The target, SMC-Scp complex subunit ScpB from Burkholderiales: MDEHLIRNVLEAALLCAQQPMRVSDLAKLFAESDEVKIDVIKQQLLNLQDAWSNKGLELAQLASGWRFQSRPQMQKYLERLNPEKPPKYSRAVLETLAIIAWRQPVTRGDIEDIRGVTVSSQIIKTLEERGWIEVLGHRDAPGRPALLGTTKQFLDDLGLKALDELPGLASEGEVLLAAGDKLAGLFPLEESQEENGSHEQSPVAESNPDTAVVPECGQIVNNG

The starting minibinder, 64 residues long: SPPLSPAEERARIRDILRRADRFALGLDPDSDEENEEIESDDREFTHEQFLRALYAGRAFAAAQ

In silico complex, binder last:
């Protein structure tokens, strides 16, 4: 099969996709008679990524697969499409998420024990709707409560490859300085590329309001 | 360092959260807590402040 046609097929599929696609998913685009090997798909993904290197979208390799997404530099413009929904988070939401990220796997009861207050269902729903937490399993206890943990989407939005990649600095002074530098890199610039984070893809969800229409790659079909 | 009891671990985590909230708001994380607004569950954080708190809290935890 001609490599230009392979690349065009990959481009169309990825532009129309609702979620990241793994190379194994992309292989399904080609019949066996097309004789398209996985290595060729991988090479054409790199060629496609390079072909988009100077545009408003980029092809990114995420923990969940490959996806077209807006470049980080575009987020300040795209956020204007949802001016009535600034992303704000209550202290309750922040602390609930931090406990999950820090102590996962945890139940709602574990979170309540730590915070000293009831965890509302709306907080859990908000975090789930952002795609930041998920059910990892259930504890063997009365009621079989769900065990919560953070997702790959949460790591992508923080520009991390894994939770253990947060800086473990020796002193509080160094921690505060590093925190400032890291946060400066999480917003609009390319600092999401921490060798340890997977970040050439812009974390689209970084500024992502769940309730707003976010134009995604300019393609029609899509998105759940 | 020795393992913490469940109550001690909860207290440690609460202290980390308190310090992270203050850092996210541009305050001294080690200052006293006379700001009732900071301790309100309804206290809102912008997206940038939210990320500052998460990052700082993890870093404070790693420092302990």
């Amino acid at each position: 099969m001609d490599e230009h046609l392979i690349r065009n097929v990959l481009e169309a599929a990825l532009l129309c996709a609702q979620q990241p696609m793994r190379v194994s998913d992309l292989a399904k685009l080609f019949a066996e008679s097309d004789e398209v090997k996985i290595d060729v798909i991988k090479q054409q993904l790199l060629n496609l990524q390079d072909a988009w290197s100077n545009k408003g979208l980029e092809l990114a390799q995420l923990a969940s697969g490959w996806r077209f997404q807006s470049r980080p530099q575009m987020q300040k413009y795209l956020e204007r499409l949802n001016p009535e929904k600034p992303p704000k988070y209550s202290r309750a939401v922040l602390e609930t998420l931090a406990i999950i990220a820090w102590r996962q796997p945890v139940t709602r009861g574990d979170i309540e024990d730590i915070r000293g207050v009831t965890v509302s269902s709306q907080i859990i729903k908000t975090l789930e709707e952002r795609g930041w937490i998920e059910v990892l399993g259930h504890r063997d206890a009365p009621g079989r409560p769900a065990l919560l943990g953070t997702t790959k989407q949460f790591l992508d939005d923080l520009g991390l490859k894994a939770l253990d990649e947060l800086p473990g600095l020796a002193s509080e002074g160094e921690v505060l300085l590093a925190a400032g530098d890291k946060l400066a890199g999480l917003f609009p610039l390319e600092e999401s590329q921490e060798e340890n984070g997977s970040h050439e893809q812009s974390p689209v969800a970084e500024s992502n309001p769940d309730t707003a229409v976010v134009p995604e790659c300019g393609q029609i079909v899509n998105n759940g | 360092s020795p393992p913490l009891s469940p109550a001690e671990e909860r207290a440690r985590i609460r202290d980390i959260l308190r310090r992270a909230d203050r850092f996210a708001l541009g305050l001294d994380p080690d200052s006293d807590e006379e700001n009732e607004e900071i301790e309100s569950d309804d206290r809102e954080f912008t997206h940038e402040q939210f990320l500052r708190a998460l990052y700082a809290g993890r870093a404070f935890a790693a420092a302990q």

The site on ScpB is largely helical, with hydrophobic L94, L97, W102, F154 and L158 alongside charged R91, E95 and R103. The binder meets it with two helices and the loop between them, whose backbone pairs with target Y89 and R91. All structures and binding effects described here are computed, not measured. Substitutions are always in the binder, and each variant is compared with the incumbent, the best design so far.

What does R10M+L17D do, given that R10 touches target I114 and L17 touches target E95?

Prediction: The variant is far less likely to bind, by the model. No reliable pose emerges. Placing an aspartate near E95 may cause repulsion, but the two first-helix substitutions cannot be judged separately.

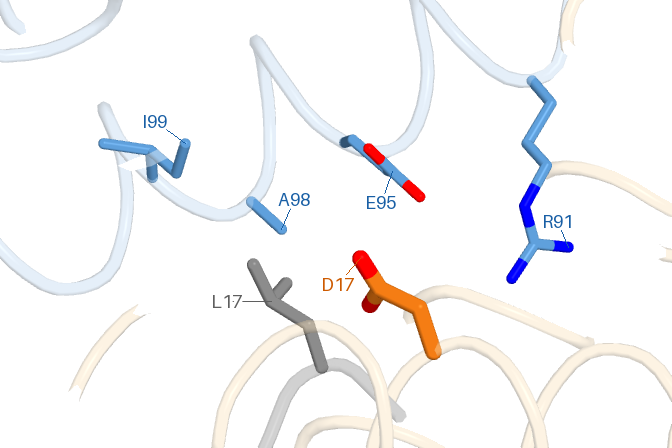
L17D near target R91, E95, A98 and I99, with the old side chain gray, the new one orange and target residues blue. The close-ups each come from a single predicted structure, whose polar contacts are dashed; a bond that most other predictions lack is treated as absent in the text.

In the second helix, H47 hydrogen-bonds to target Y89 and rests against it and W132. How does H47Q fare?

Prediction: The calculation disfavors it and finds no dependable pose. The starting arrangement may rely on the histidine ring meeting those aromatic residues.

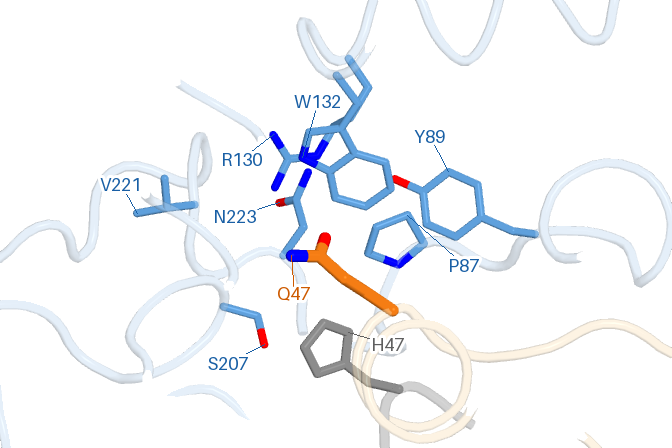
H47Q with target residues including Y89, R130 and W132.

In the loop, P29 touches target L176, and D30 lies near the like-charged target E172. What follows from P29M+D30R?

Prediction: It underperforms badly in silico, with no trustworthy placement. Reversing the charge could relieve repulsion, but the proline or aspartate may be needed to shape the loop.

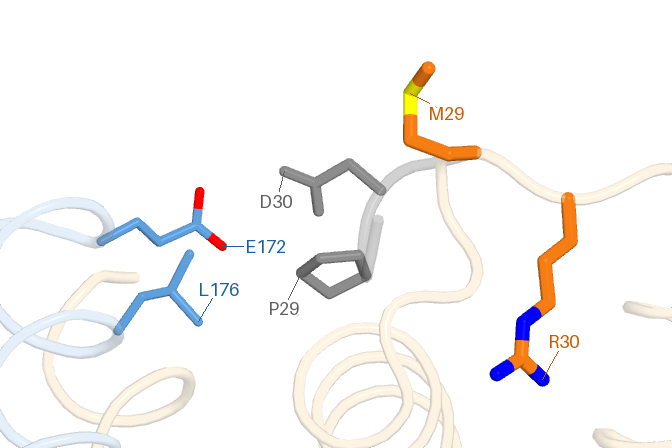
P29M+D30R laid onto the earlier pose, beside target E172 and L176.

D21, in the first helix, has no steady contact with the target. What about D21F?

Prediction: It is favored by the calculation and becomes the incumbent. F21 lies against target R91, L94 and E95, probably covering nonpolar surface that suits a ring better than a carboxylate. The pose shifts: binder L54 reaches target W102, while H47 loses its hydrogen bond to target Y89 and its contact with W132.

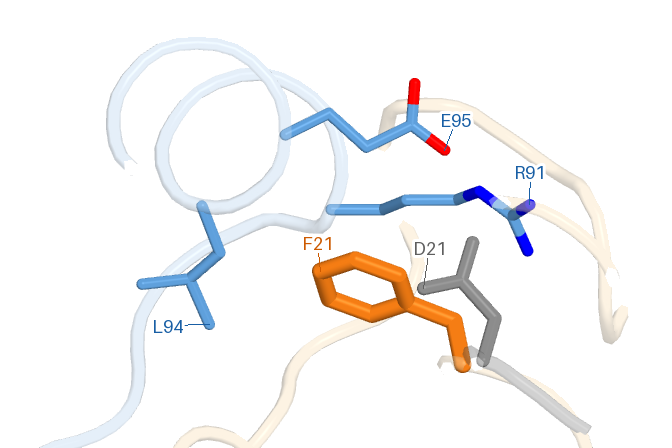
D21F with target R91, L94 and E95, the old binder laid onto the new pose.

R10 now touches target D113 and I114, and F50, in the second helix, sits on target L94 and L97. How does R10N+F50Y compare?

Prediction: It underperforms in silico. Both positions keep their partners, N10 hydrogen-bonds to the D113 backbone, and Y50 adds target L158. These gains do not explain the result, though burying a hydroxyl may be costly.

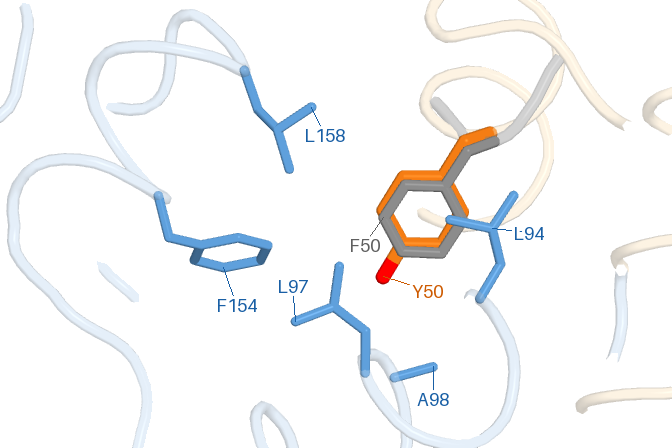
F50Y among target L94, L97, A98, F154 and L158.

What happens when F50I alone replaces the ring lying on target L94 and L97?

Prediction: Binding is less likely, by the model. I50 keeps L94 but trades L97 for target Y89, and binder D41 loses its backbone pairing with target R91 and A92. A branched side chain may fit here less well than phenylalanine.

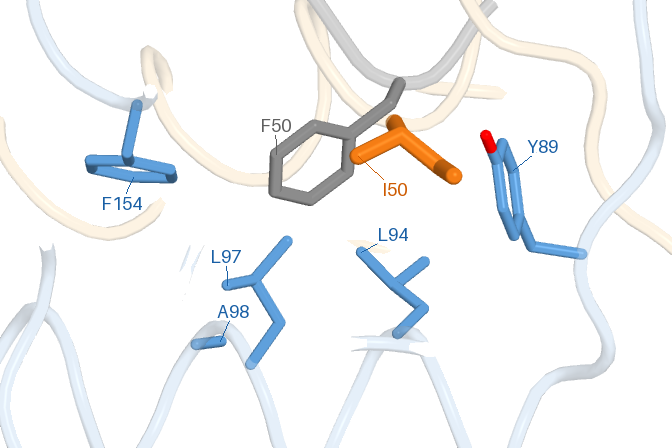
F50I among target Y89, L94, L97, A98 and F154.

H47 now only grazes target D157 and L158, while L51, a turn along the helix, contacts L158. What does H47Q+L51V bring?

Prediction: It outperforms the incumbent in silico, and both substitutions are kept. Q47 hydrogen-bonds to the D157 backbone, and both new residues touch L158. H47Q was disfavored alone in the starting design, so its effect may depend on the pose adopted after D21F, or on V51.

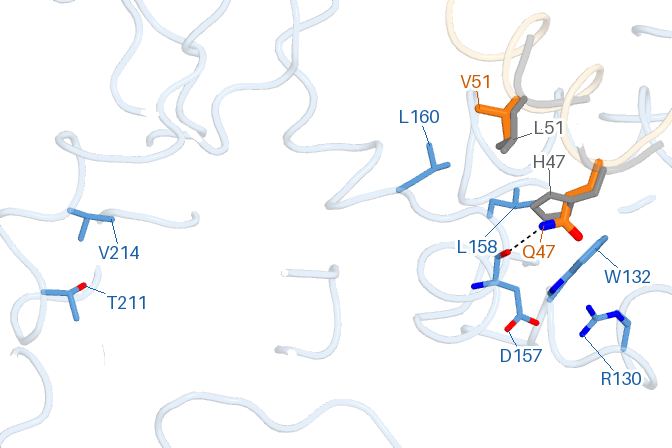
H47Q+L51V with target residues including W132, D157, L158 and L160.

Loop residue R43 pairs backbones with target R91, and Q47 engages target D157 and L158. What is the effect of R43K+Q47F?

Prediction: The variant is more likely to bind, by the model, and takes over as incumbent. K43 keeps the pairing, while F47 gives up the hydrogen bond and nestles against target W132, D157 and L158. Aromatic packing is a plausible cause, although neither substitution is tested alone.

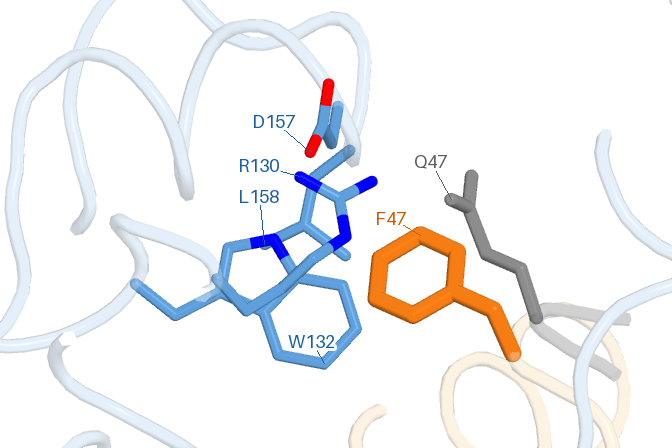
Q47F beside target R130, W132, D157 and L158.

F21 covers target R91, L94 and E95, and F47 meets target W132, D157 and L158. How does F21S+F47Q fare?

Prediction: The calculation strongly disfavors it. S21 hydrogen-bonds to R91, and Q47 to target Y89 and the D157 backbone. These polar contacts apparently cannot replace the surface the rings buried.

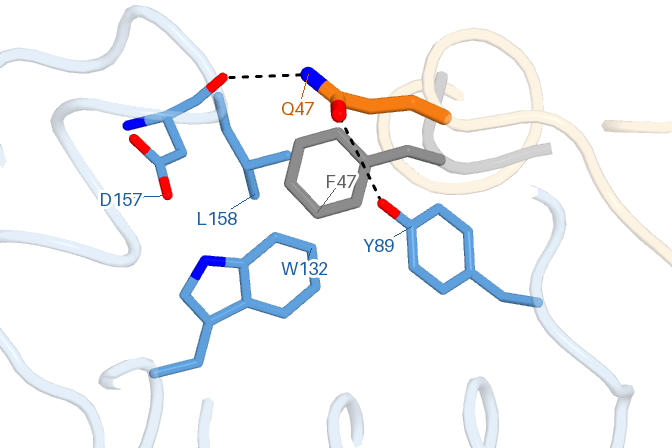
F47Q beside target Y89, W132, D157 and L158.

In the loop, K43 and F45 pair backbones with target R91 and Y89 respectively, and the F45 ring leans on target R91 and L94. What does K43Q+F45I do?

Prediction: It underperforms by a wide margin in silico. The pairing survives, but I45 misses R91, and binder F21 slips off target L94 and E95. The ring at 45 may help hold this region together.

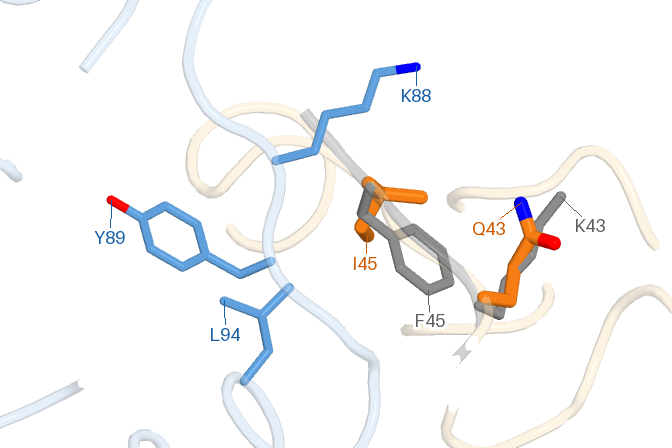
K43Q+F45I with target K88, Y89 and L94, the old binder laid onto the new pose.

E9, in the first helix, forms a salt bridge with target R103, while F45 lies against target R91 and L94. What about E9F+F45L?

Prediction: It is much less likely to bind, by the model. In a different pose, F9 touches target I99, W102, R103, I114 and L169, while L45 loses R91. The broader contact seemingly fails to offset losing the salt bridge, the ring at 45, or both.

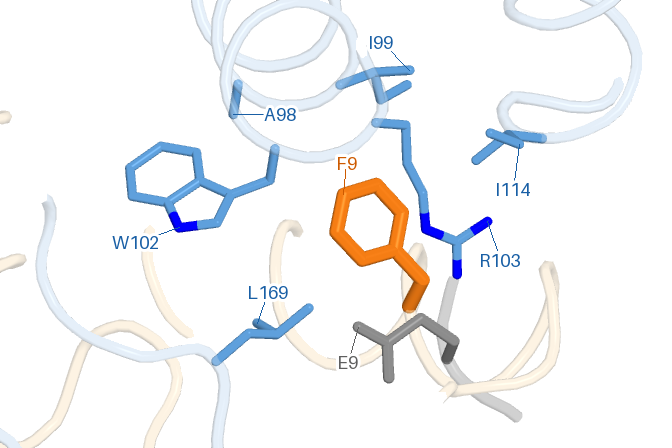
E9F with target residues including W102, R103 and I114, the old binder laid onto the new pose.

With F21 on target R91, L94 and E95, and K43 paired to the R91 backbone, what comes of F21Y+K43S?

Prediction: It is heavily disfavored by the calculation. Y21 retains only R91, S43 merely brushes it, and binder D41 loses its backbone pairing too. Either the added hydroxyl or a looser loop could be responsible.

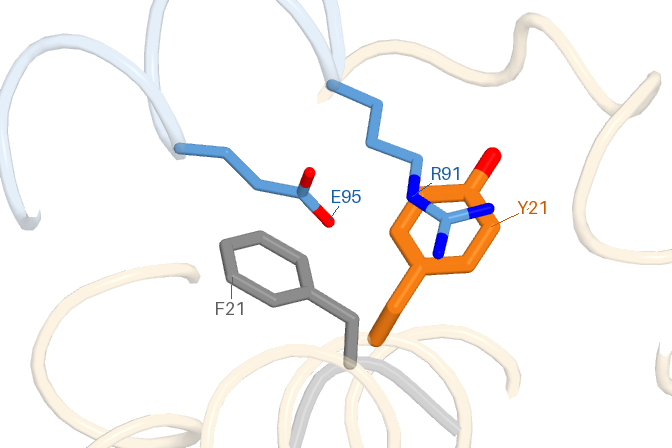
F21Y with target R91 and E95, the old binder laid onto the new pose.

E9 bridges to target R103, and loop residue S40 lightly touches target R91. How does E9D+S40P compare?

Prediction: It underperforms in silico. D9 keeps the salt bridge, but P40 makes no steady contact, and binder I38 and D41 lose their backbone hydrogen bonds to the target. Proline's restricted geometry may distort the loop.

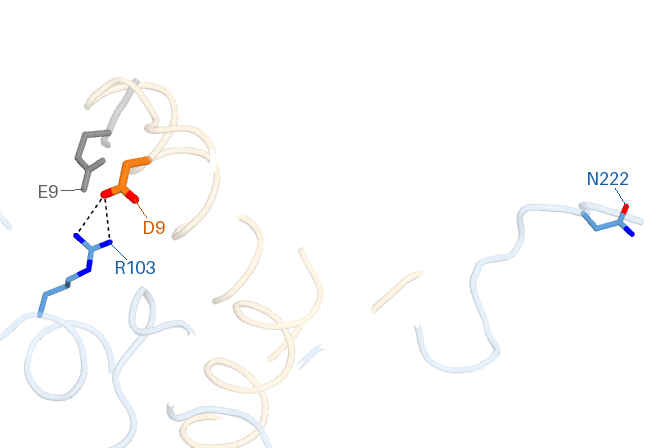
E9D with target R103 and N222.

I16, in the first helix, rests against target W102. What does I16L do?

Prediction: Binding becomes far less likely, by the model. The pose shifts, and L16 has no lasting target contact. Since these side chains are isomers, shape probably matters here more than hydrophobicity alone.

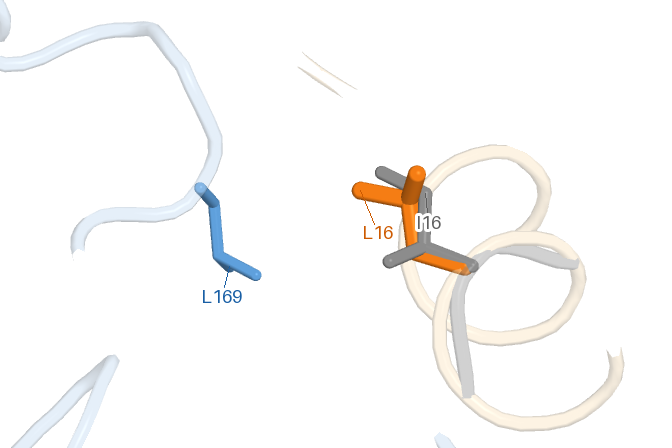
I16L with target L169, the old binder laid onto the new pose.

F45 pairs with the backbone of target Y89 and touches target R91 and L94. What is the effect of F45Q?

Prediction: The calculation strongly disfavors it. Q45 keeps the pairing and L94 but loses R91, as isoleucine and leucine do. This single substitution suggests that the ring itself matters.

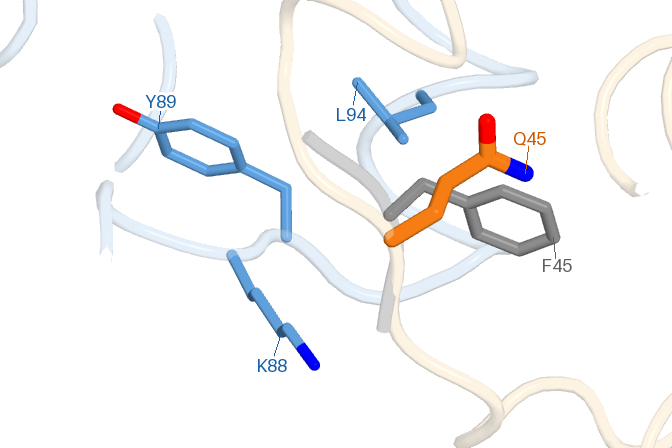
F45Q with target K88, Y89 and L94, the old binder laid onto the new pose.

The best design overall carries D21F+R43K+H47F+L51V. Its interface is confidently predicted, and by the model it is far more likely to bind than the start.

Its sequence: SPPLSPAEERARIRDILRRAFRFALGLDPDSDEENEEIESDDKEFTFEQFVRALYAGRAFAAAQ

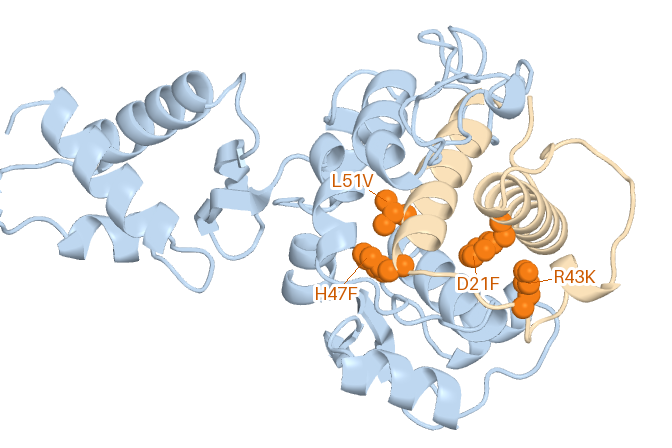
The whole final complex, with the target pale blue, the binder pale orange and side chains that differ from the start as orange spheres.

Against ScpB, the predictions favor phenylalanines at binder positions 21, 45 and 50, gathered around target L94, and isoleucine at 16 against target W102. Each is supported by a single substitution. Paired substitutions also point, less directly, to phenylalanine at 47 beside target W132 and L158. The favored design keeps an acid at 9 for target R103, hydrophobic L17, V51 and L54 on its helices, and a loop whose backbone at 41, 43 and 45 pairs with target Y89, R91 and A92.

The predictions argue against exchanging those rings for polar or aliphatic side chains, and against disturbing the loop. Even a conservative swap can be costly, and extra contacts or hydrogen bonds do not by themselves improve predicted binding.